# Designing a minibinder against a NusG-like protein

The binder covers a surface of a bacterial NusG-like N-terminal domain-containing protein where a helix of mixed charged and hydrophobic residues lies beside several strands and a loop.

Target sequence: MVENQKYWFAARTRDKQEFAVRKFLDKLKSEENLDIDYYLPTRIVISQLKYRRKRSEVPVIRNLIFIRATKQVACDISNVYSAQLFYMKDLSTHSMLIVPNKQMEDFMFVMDLNPDGVSFDTEPFAVGNKVKVIKGDFCGIEGEIATESNKTYVVIRIKGVLVASVKVPKSYLKMIQ

Starting binder, 68 residues: MEEEIREIAKQGNNYFQSIKVLKLVAQEIKDPELQLKLREKLTELGGNQAEFIEFVIEKVKKYEEENQ

Computed backbone of the complex, before any changes:
Amino acid sequence: MVENQKYWFAARTRDKQEFAVRKFLDKLKSEENLDIDYYLPTRIVISQLKYRRKRSEVPVIRNLIFIRATKQVACDISNVYSAQLFYMKDLSTHSMLIVPNKQMEDFMFVMDLNPDGVSFDTEPFAVGNKVKVIKGDFCGIEGEIATESNKTYVVIRIKGVLVASVKVPKSYLKMIQ
Amino acid sequence: MEEEIREIAKQGNNYFQSIKVLKLVAQEIKDPELQLKLREKLTELGGNQAEFIEFVIEKVKKYEEENQ
Repeated sequence: MVENQKYWFAARTRDKQEFAVRKFLDKLKSEENLDIDYYLPTRIVISQLKYRRKRSEVPVIRNLIFIRATKQVACDISNVYSAQLFYMKDLSTHSMLIVPNKQMEDFMFVMDLNPDGVSFDTEPFAVGNKVKVIKGDFCGIEGEIATESNKTYVVIRIKGVLVASVKVPKSYLKMIQ
Repeated sequence: MEEEIREIAKQGNNYFQSIKVLKLVAQEIKDPELQLKLREKLTELGGNQAEFIEFVIEKVKKYEEENQ
């Protein structure tokens, strides 16, 4: 891990503390002038109350937030500034889990474009070759092709953290490995 | 479209704003080759928002000139 390089780290929060942690990071970033980014994947849920509609932001994955920083600053966020998050470890390296930039970018893109269309099923049935989307709204994302019931999906895998799937017509895909 | 791109970038100095810019360009310019170029550049720059935003504006302006 290069000392000056920023990485995406995956972190856990306590139950129902995702927004409190994000709010704490908002304050920490502005008050301490830290060079950090963070991403809490959410969606908007509309509830019909008796005479009104209520819009609520909810986390799509429990207890998960992503932090982008240098390793030292990421450690300081929890150890020095006492943010209530716990970095996930990579079981193969026994160090902090790092999310590759491409997978993180693609995940954020599909979540921003259509969060309700993203499935978090972790059982890839006929997961096949690596593909790139070359047409349509998801143009540019990469992942693994999967098929189920004549429907084609691109699977974005963040190893040890999540598996996100989006439906993409097979004709929009180009094999890349 | 430069003004819209800069407005998104002003909302914060974070990686997700660069993703929102990609979404805007994808929705307004239906050119897969441009979209792939912009995505590769975002990955290359490693989240340097300022440099990425200027690259996007440059390419969008060139696209608009070629399609006028």

The structures and binding changes described here are a computer model's predictions, not experimental observations. Each variant mutates the working design, the best binder so far, and is compared with it.

## 1. P32D

Pro32, in binder helix 3, only grazes the target's Ile134 and Cys139. The P32D variant is predicted to outperform the starting design. Asp32 packs against Cys139, and a small polar residue may suit the edge of this target loop better than a rigid proline. P32D is carried forward.

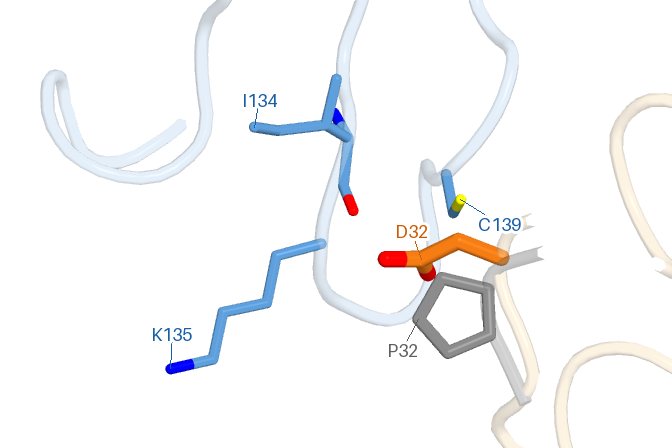
P32D beside the target's Ile134, Lys135 and Cys139, with the old side chain gray, the new one orange and target residues blue. Each close-up shows one of several predicted models, with close polar atoms joined by dashes; the text counts only contacts that most of the models share.

## 2. F16I

Phe16, in binder helix 2, rests on the target's Tyr39 and Asp112. The predicted effect of F16I is stronger binding. Ile16 keeps only the Tyr39 contact, but elsewhere binder Gln27 meets target Leu113, while binder Asp32 touches target Lys135 and hydrogen-bonds to the Gly136 backbone. The smaller side chain may let the binder settle more closely. F16I is kept.

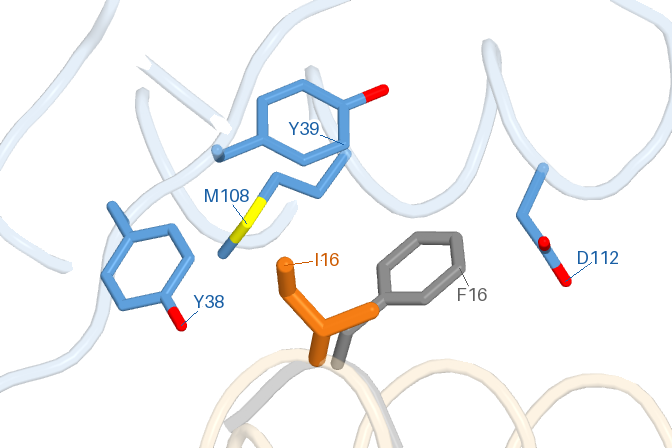
F16I with the target's Tyr38, Tyr39, Met108 and Asp112.

## 3. F55Y

Phe55, in binder helix 4, has no lasting contact with the target. With F55Y, predicted affinity stays about the same. Tyr55 is also away from the interface, so its added hydroxyl has no target partner. The working design is unchanged.

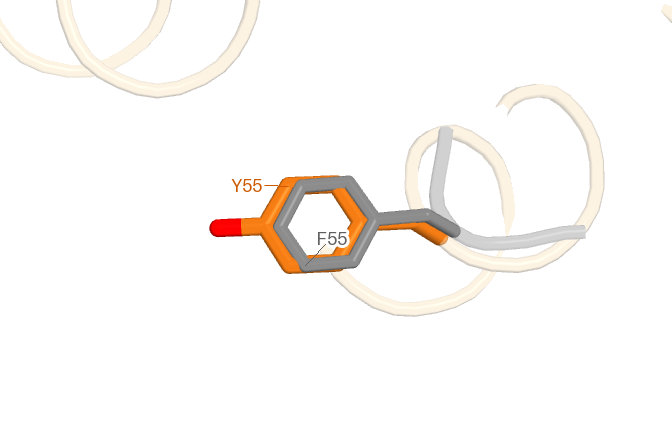
F55Y, with no target residue near enough to draw.

## 4. N13I/T43D

The binder's loop residue Asn13 touches target Asp37 and hydrogen-bonds to the Tyr38 backbone, while Thr43 in binder helix 3 hydrogen-bonds to target Glu105. The model predicts N13I/T43D to be strongly destabilizing for binding. Ile13 loses contact, and Asp43 forms a salt bridge with target Lys102 but brings negative charge close to Glu105. Binder Tyr15 and Arg39 also lose hydrogen bonds involving backbone atoms. Repulsion and lost bonds could both contribute, and neither mutation can be singled out. Both are dropped.

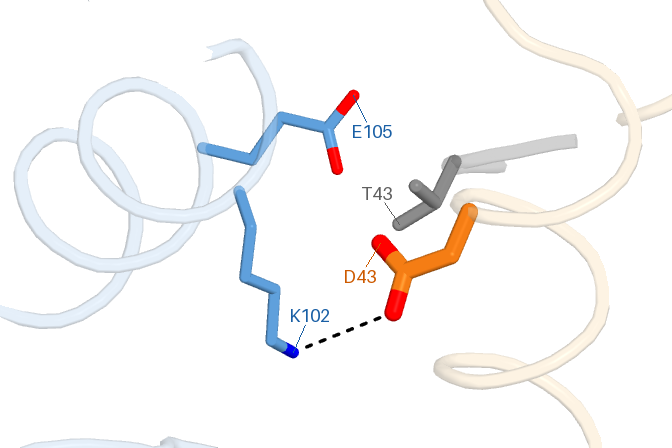
T43D with the target's Lys102 and Glu105.

## 5. N14T

Asn14, in binder helix 2, makes a backbone hydrogen bond to target Asp37. The N14T variant's predicted binding matches that of the working design. Thr14 packs on Asp37 instead, apparently an even trade. Asn14 stays.

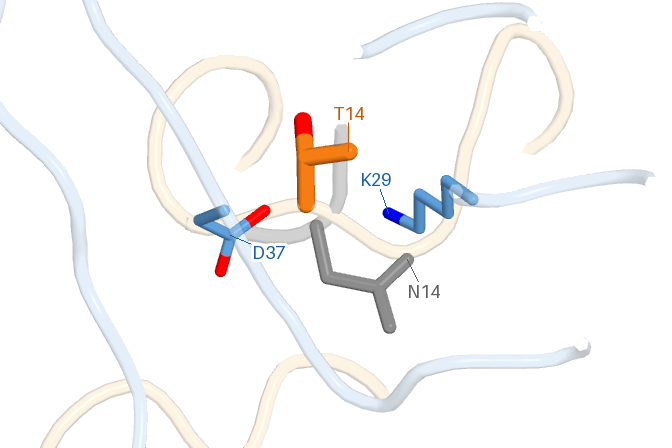
N14T with the target's Lys29 and Asp37.

## 6. R39G

Arg39, in binder helix 3, forms a salt bridge with target Asp106, lies against Phe109 and Gly140, and hydrogen-bonds to the Cys139 backbone. It also sits near the target's positive Lys102. R39G is expected to make binding neither stronger nor weaker. Gly39 holds none of these contacts, suggesting that repulsion and the cost of confining a flexible, charged side chain offset arginine's contribution. The mutation is not adopted.

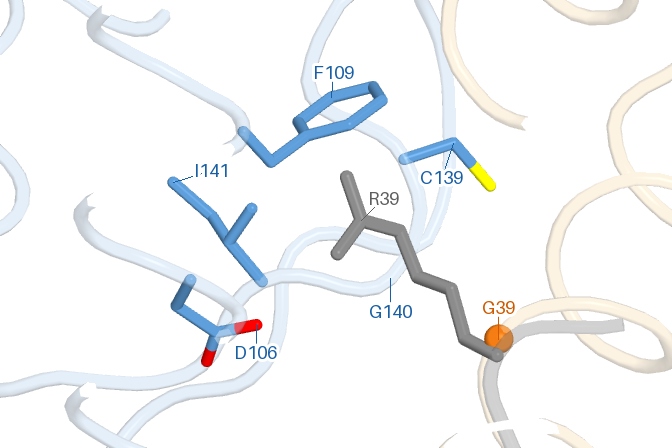
R39G with the target's Asp106, Phe109, Cys139, Gly140 and Ile141.

## 7. K23L

Lys23, in binder helix 2, touches the target's Asp112 and Leu113 and forms a salt bridge with Asp112. With K23L, predicted affinity falls sharply. The model cannot place the variant with confidence, so its contacts are unknown. Leucine cannot pair with an acid, making the missing salt bridge a plausible cause. Lys23 stays.

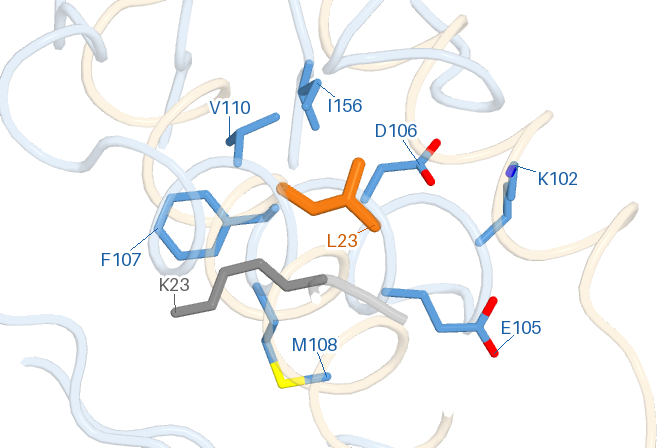
K23L superimposed on the earlier design's pose, with target residues including Lys102, Glu105, Asp106 and Met108.

## 8. L42W

Leu42, in binder helix 3, lies against target Glu105. L42W is computed to destabilize binding severely. Trp42 still touches Glu105. Binder Ile19 reaches target Asp112 and binder Glu40 pairs with target Lys132, while binder Gln27 leaves target Leu113. These contacts do not explain so large a loss, though the bulky ring may disturb how the helices sit. L42W is discarded.

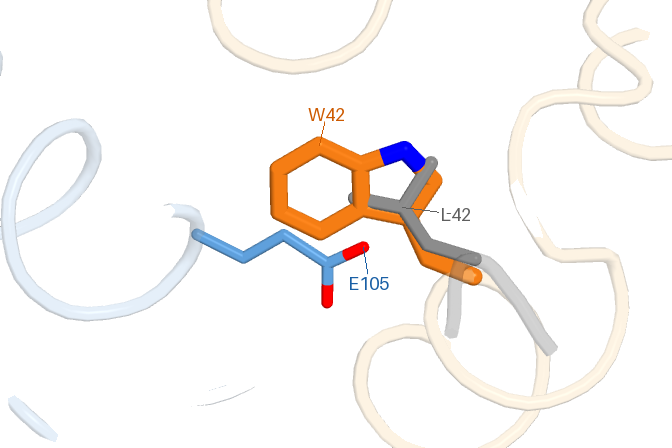
L42W with the target's Glu105.

## 9. N13D/Y15F

Binder Asn13 contacts the target's Asp37 and Tyr38 backbone. Tyr15, in binder helix 2, nestles among target Trp8, Asp37, Arg68, Glu105 and Met108, with a hydrogen bond to Glu105 and a backbone one to Asp37. The N13D/Y15F variant is predicted to underperform the working design. Asp13 switches to a salt bridge with target Lys29, and binder Asn14 packs on Asp37. Phe15 keeps Trp8, Glu105 and Met108 but loses Arg68 and both hydrogen bonds. The missing hydroxyl may matter, although the pair cannot be separated. Neither mutation is kept.

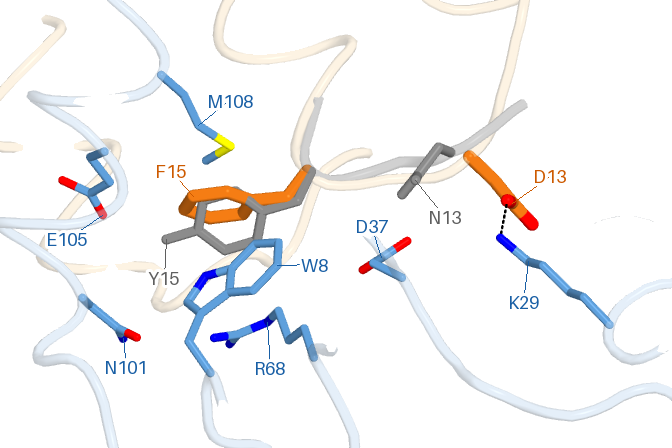
N13D/Y15F with the target's Trp8, Lys29, Asp37, Arg68, Glu105 and Met108.

## 10. L22F

Leu22, in binder helix 2, packs against target Phe109. The expected effect of L22F is much weaker binding. No reliable bound arrangement emerges. Phenylalanine is hydrophobic like leucine, so its larger, flat shape is the probable difficulty. Leu22 is retained.

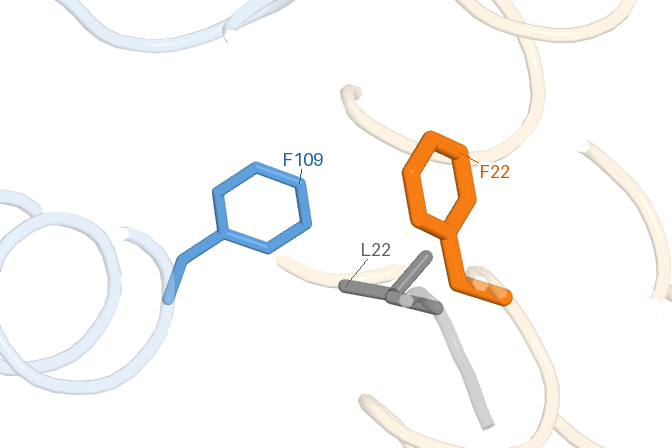
L22F with the target's Phe109.

## 11. L22H

Binder Leu22, resting on target Phe109, now becomes histidine. Predicted affinity declines with L22H. His22 still touches Phe109, but binder residues 27, 32 and 39 lose contacts with target Leu113 or Cys139, while binder Leu36 and Glu40 gain target Ile134 and Lys132, respectively. Together, the two substitutions suggest that a rigid ring fits here less well than a branched aliphatic chain. The working design stands.

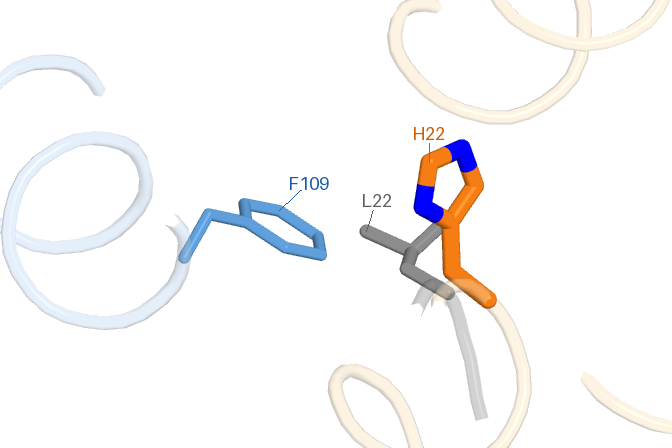
L22H with the target's Phe109.

## 12. R39W

Binder Arg39 spans the target's Asp106, Phe109, Cys139 and Gly140, close to Lys102. The model predicts R39W to be stabilizing for binding. Trp39 packs across target Glu105, Asp106, Phe109, Gly140 and Ile141 and preserves the hydrogen bond to the Cys139 backbone. Glycine also removed the charge without a predicted gain, so the benefit probably comes from the broad ring filling this site. R39W joins the working design.

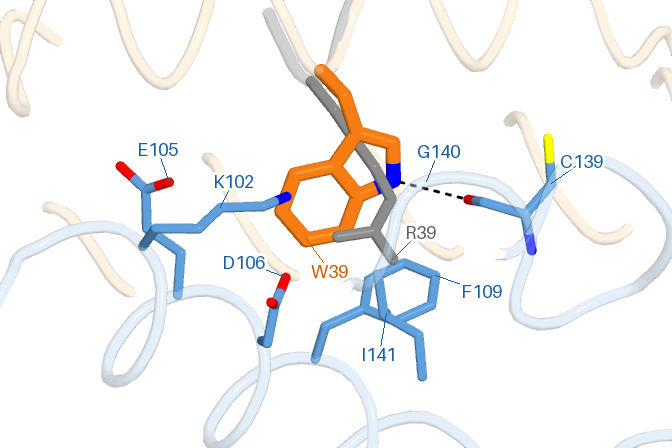
R39W with the target's Lys102, Glu105, Asp106, Phe109, Cys139, Gly140 and Ile141.

## 13. Y15M/I19L

Binder Tyr15 packs on target Trp8, Arg68 and Glu105 and hydrogen-bonds to Asp37 and Glu105. One helical turn away, Ile19 covers target Glu105, Met108 and Phe109. The Y15M/I19L variant's predicted binding falls far below the working design's, and its placement is uncertain. Methionine lacks tyrosine's ring and hydroxyl, while leucine branches differently from isoleucine, so either could spoil the fit. Both are dropped.

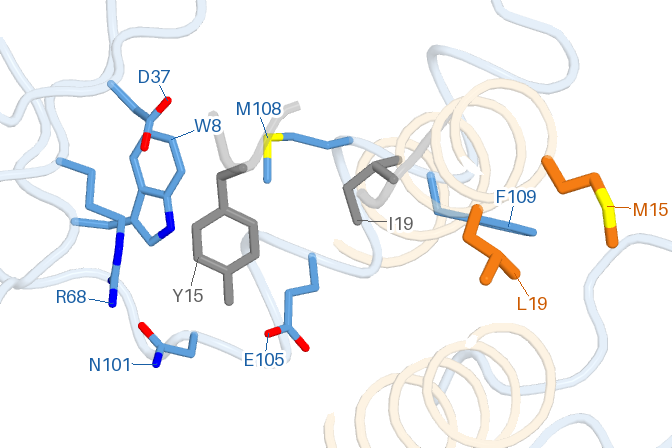
Y15M/I19L superimposed on the earlier design's pose, with the target's Trp8, Asp37, Arg68, Glu105, Met108 and Phe109.

## 14. K23R/Q49S

Binder Lys23 now touches the target's Phe109, Asp112 and Leu113, forming a salt bridge with Asp112. Gln49, in binder helix 4, has no persistent target contact. K23R/Q49S is expected to strengthen binding. Arg23 keeps the same partners, and Ser49 remains off the interface. Arginine's broad charged group may engage the aspartate better, but the contacts do not show which mutation helps. Both are carried forward.

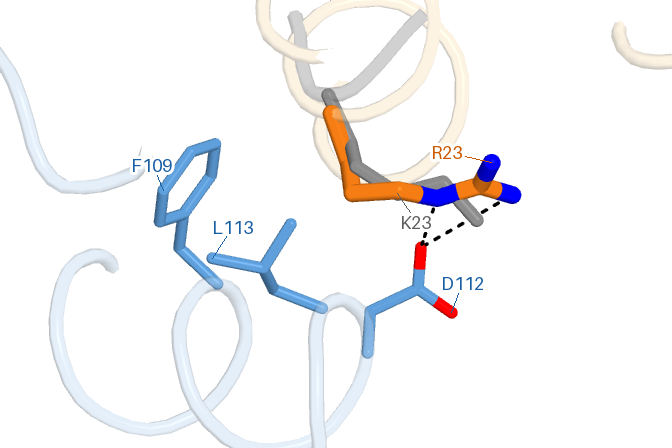
K23R with the target's Phe109, Asp112 and Leu113.

## 15. L36F

Leu36, in binder helix 3, rests on target Cys139. With L36F, predicted affinity drops. Phe36 additionally reaches target Lys132, Ile134 and Gly140, but binder Trp39 loses target Ile141. The ring may nudge its neighbor out of place, so wider contact need not mean a better fit. Leu36 stays.

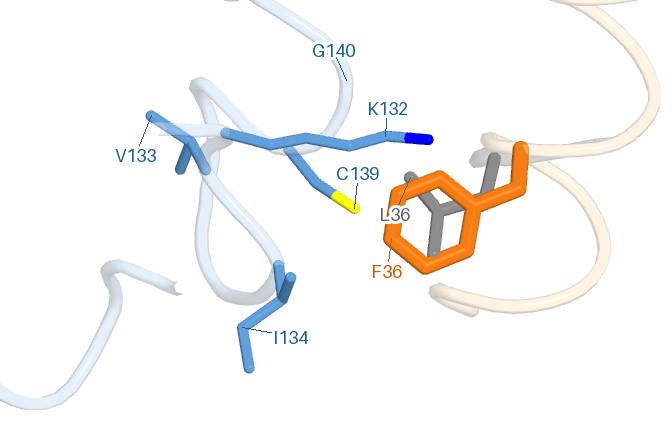
L36F with the target's Lys132, Val133, Ile134, Cys139 and Gly140.

## 16. G47E

Gly47, in a binder loop, just brushes target Arg68. G47E is computed to be highly destabilizing for binding, and the model finds no dependable placement. Although glutamate could in principle pair with arginine, the loop may need glycine's small size or unusual backbone angles. The mutation is not kept.

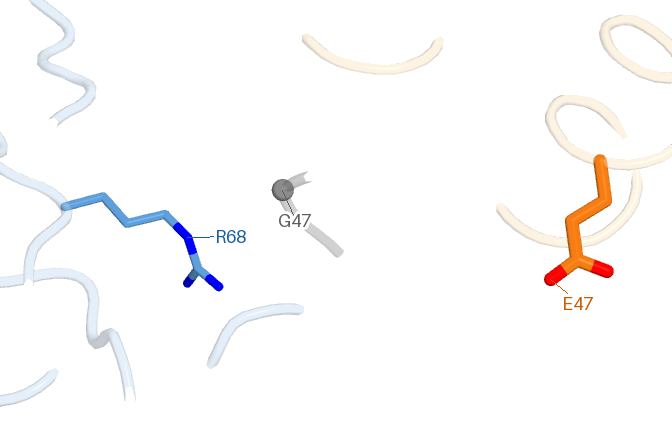
G47E superimposed on the earlier design's pose, with the target's Arg68.

## What this target wants

The best design carries F16I/K23R/P32D/R39W/Q49S. It is predicted to bind far better than the start, with a confidently modelled interface.

Final sequence: MEEEIREIAKQGNNYIQSIKVLRLVAQEIKDDELQLKLWEKLTELGGNSAEFIEFVIEKVKKYEEENQ

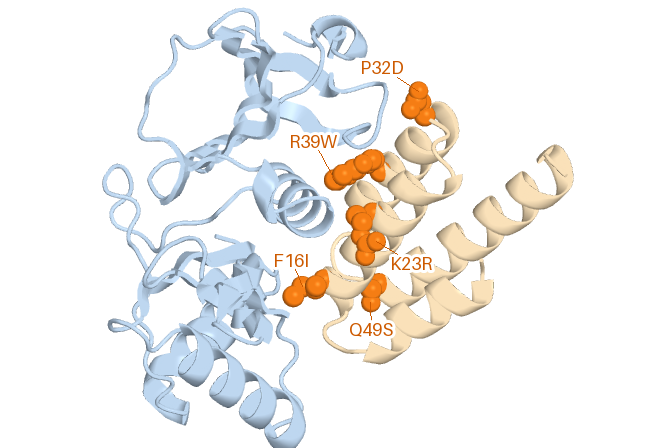
The final complex, with the target pale blue, the binder pale orange and side chains that differ from the start as orange spheres.

The predictions favor binder helices 2 and 3 enclosing target Phe109, with Ile19, Leu22 and Ala26 supplying aliphatic packing and Trp39 a broad ring reaching Ile141. Near target Asp112 they favor a positive side chain at binder position 23, with Lys20 forming another salt bridge. Binder Tyr15, which combines packing with a hydrogen bond to target Glu105, appears worth preserving, although it is only ever changed alongside another residue.

Around this center, the model prefers isoleucine to phenylalanine at binder position 16, aspartate at 32 beside the target loop, leucine at 36 and 42, and glycine at 47. It disfavors the rings tried at 22, 36 and 42, leucine in place of the charge at 23, and glutamate at 47. Less certainly, it argues against an acid at binder position 43, next to target Glu105.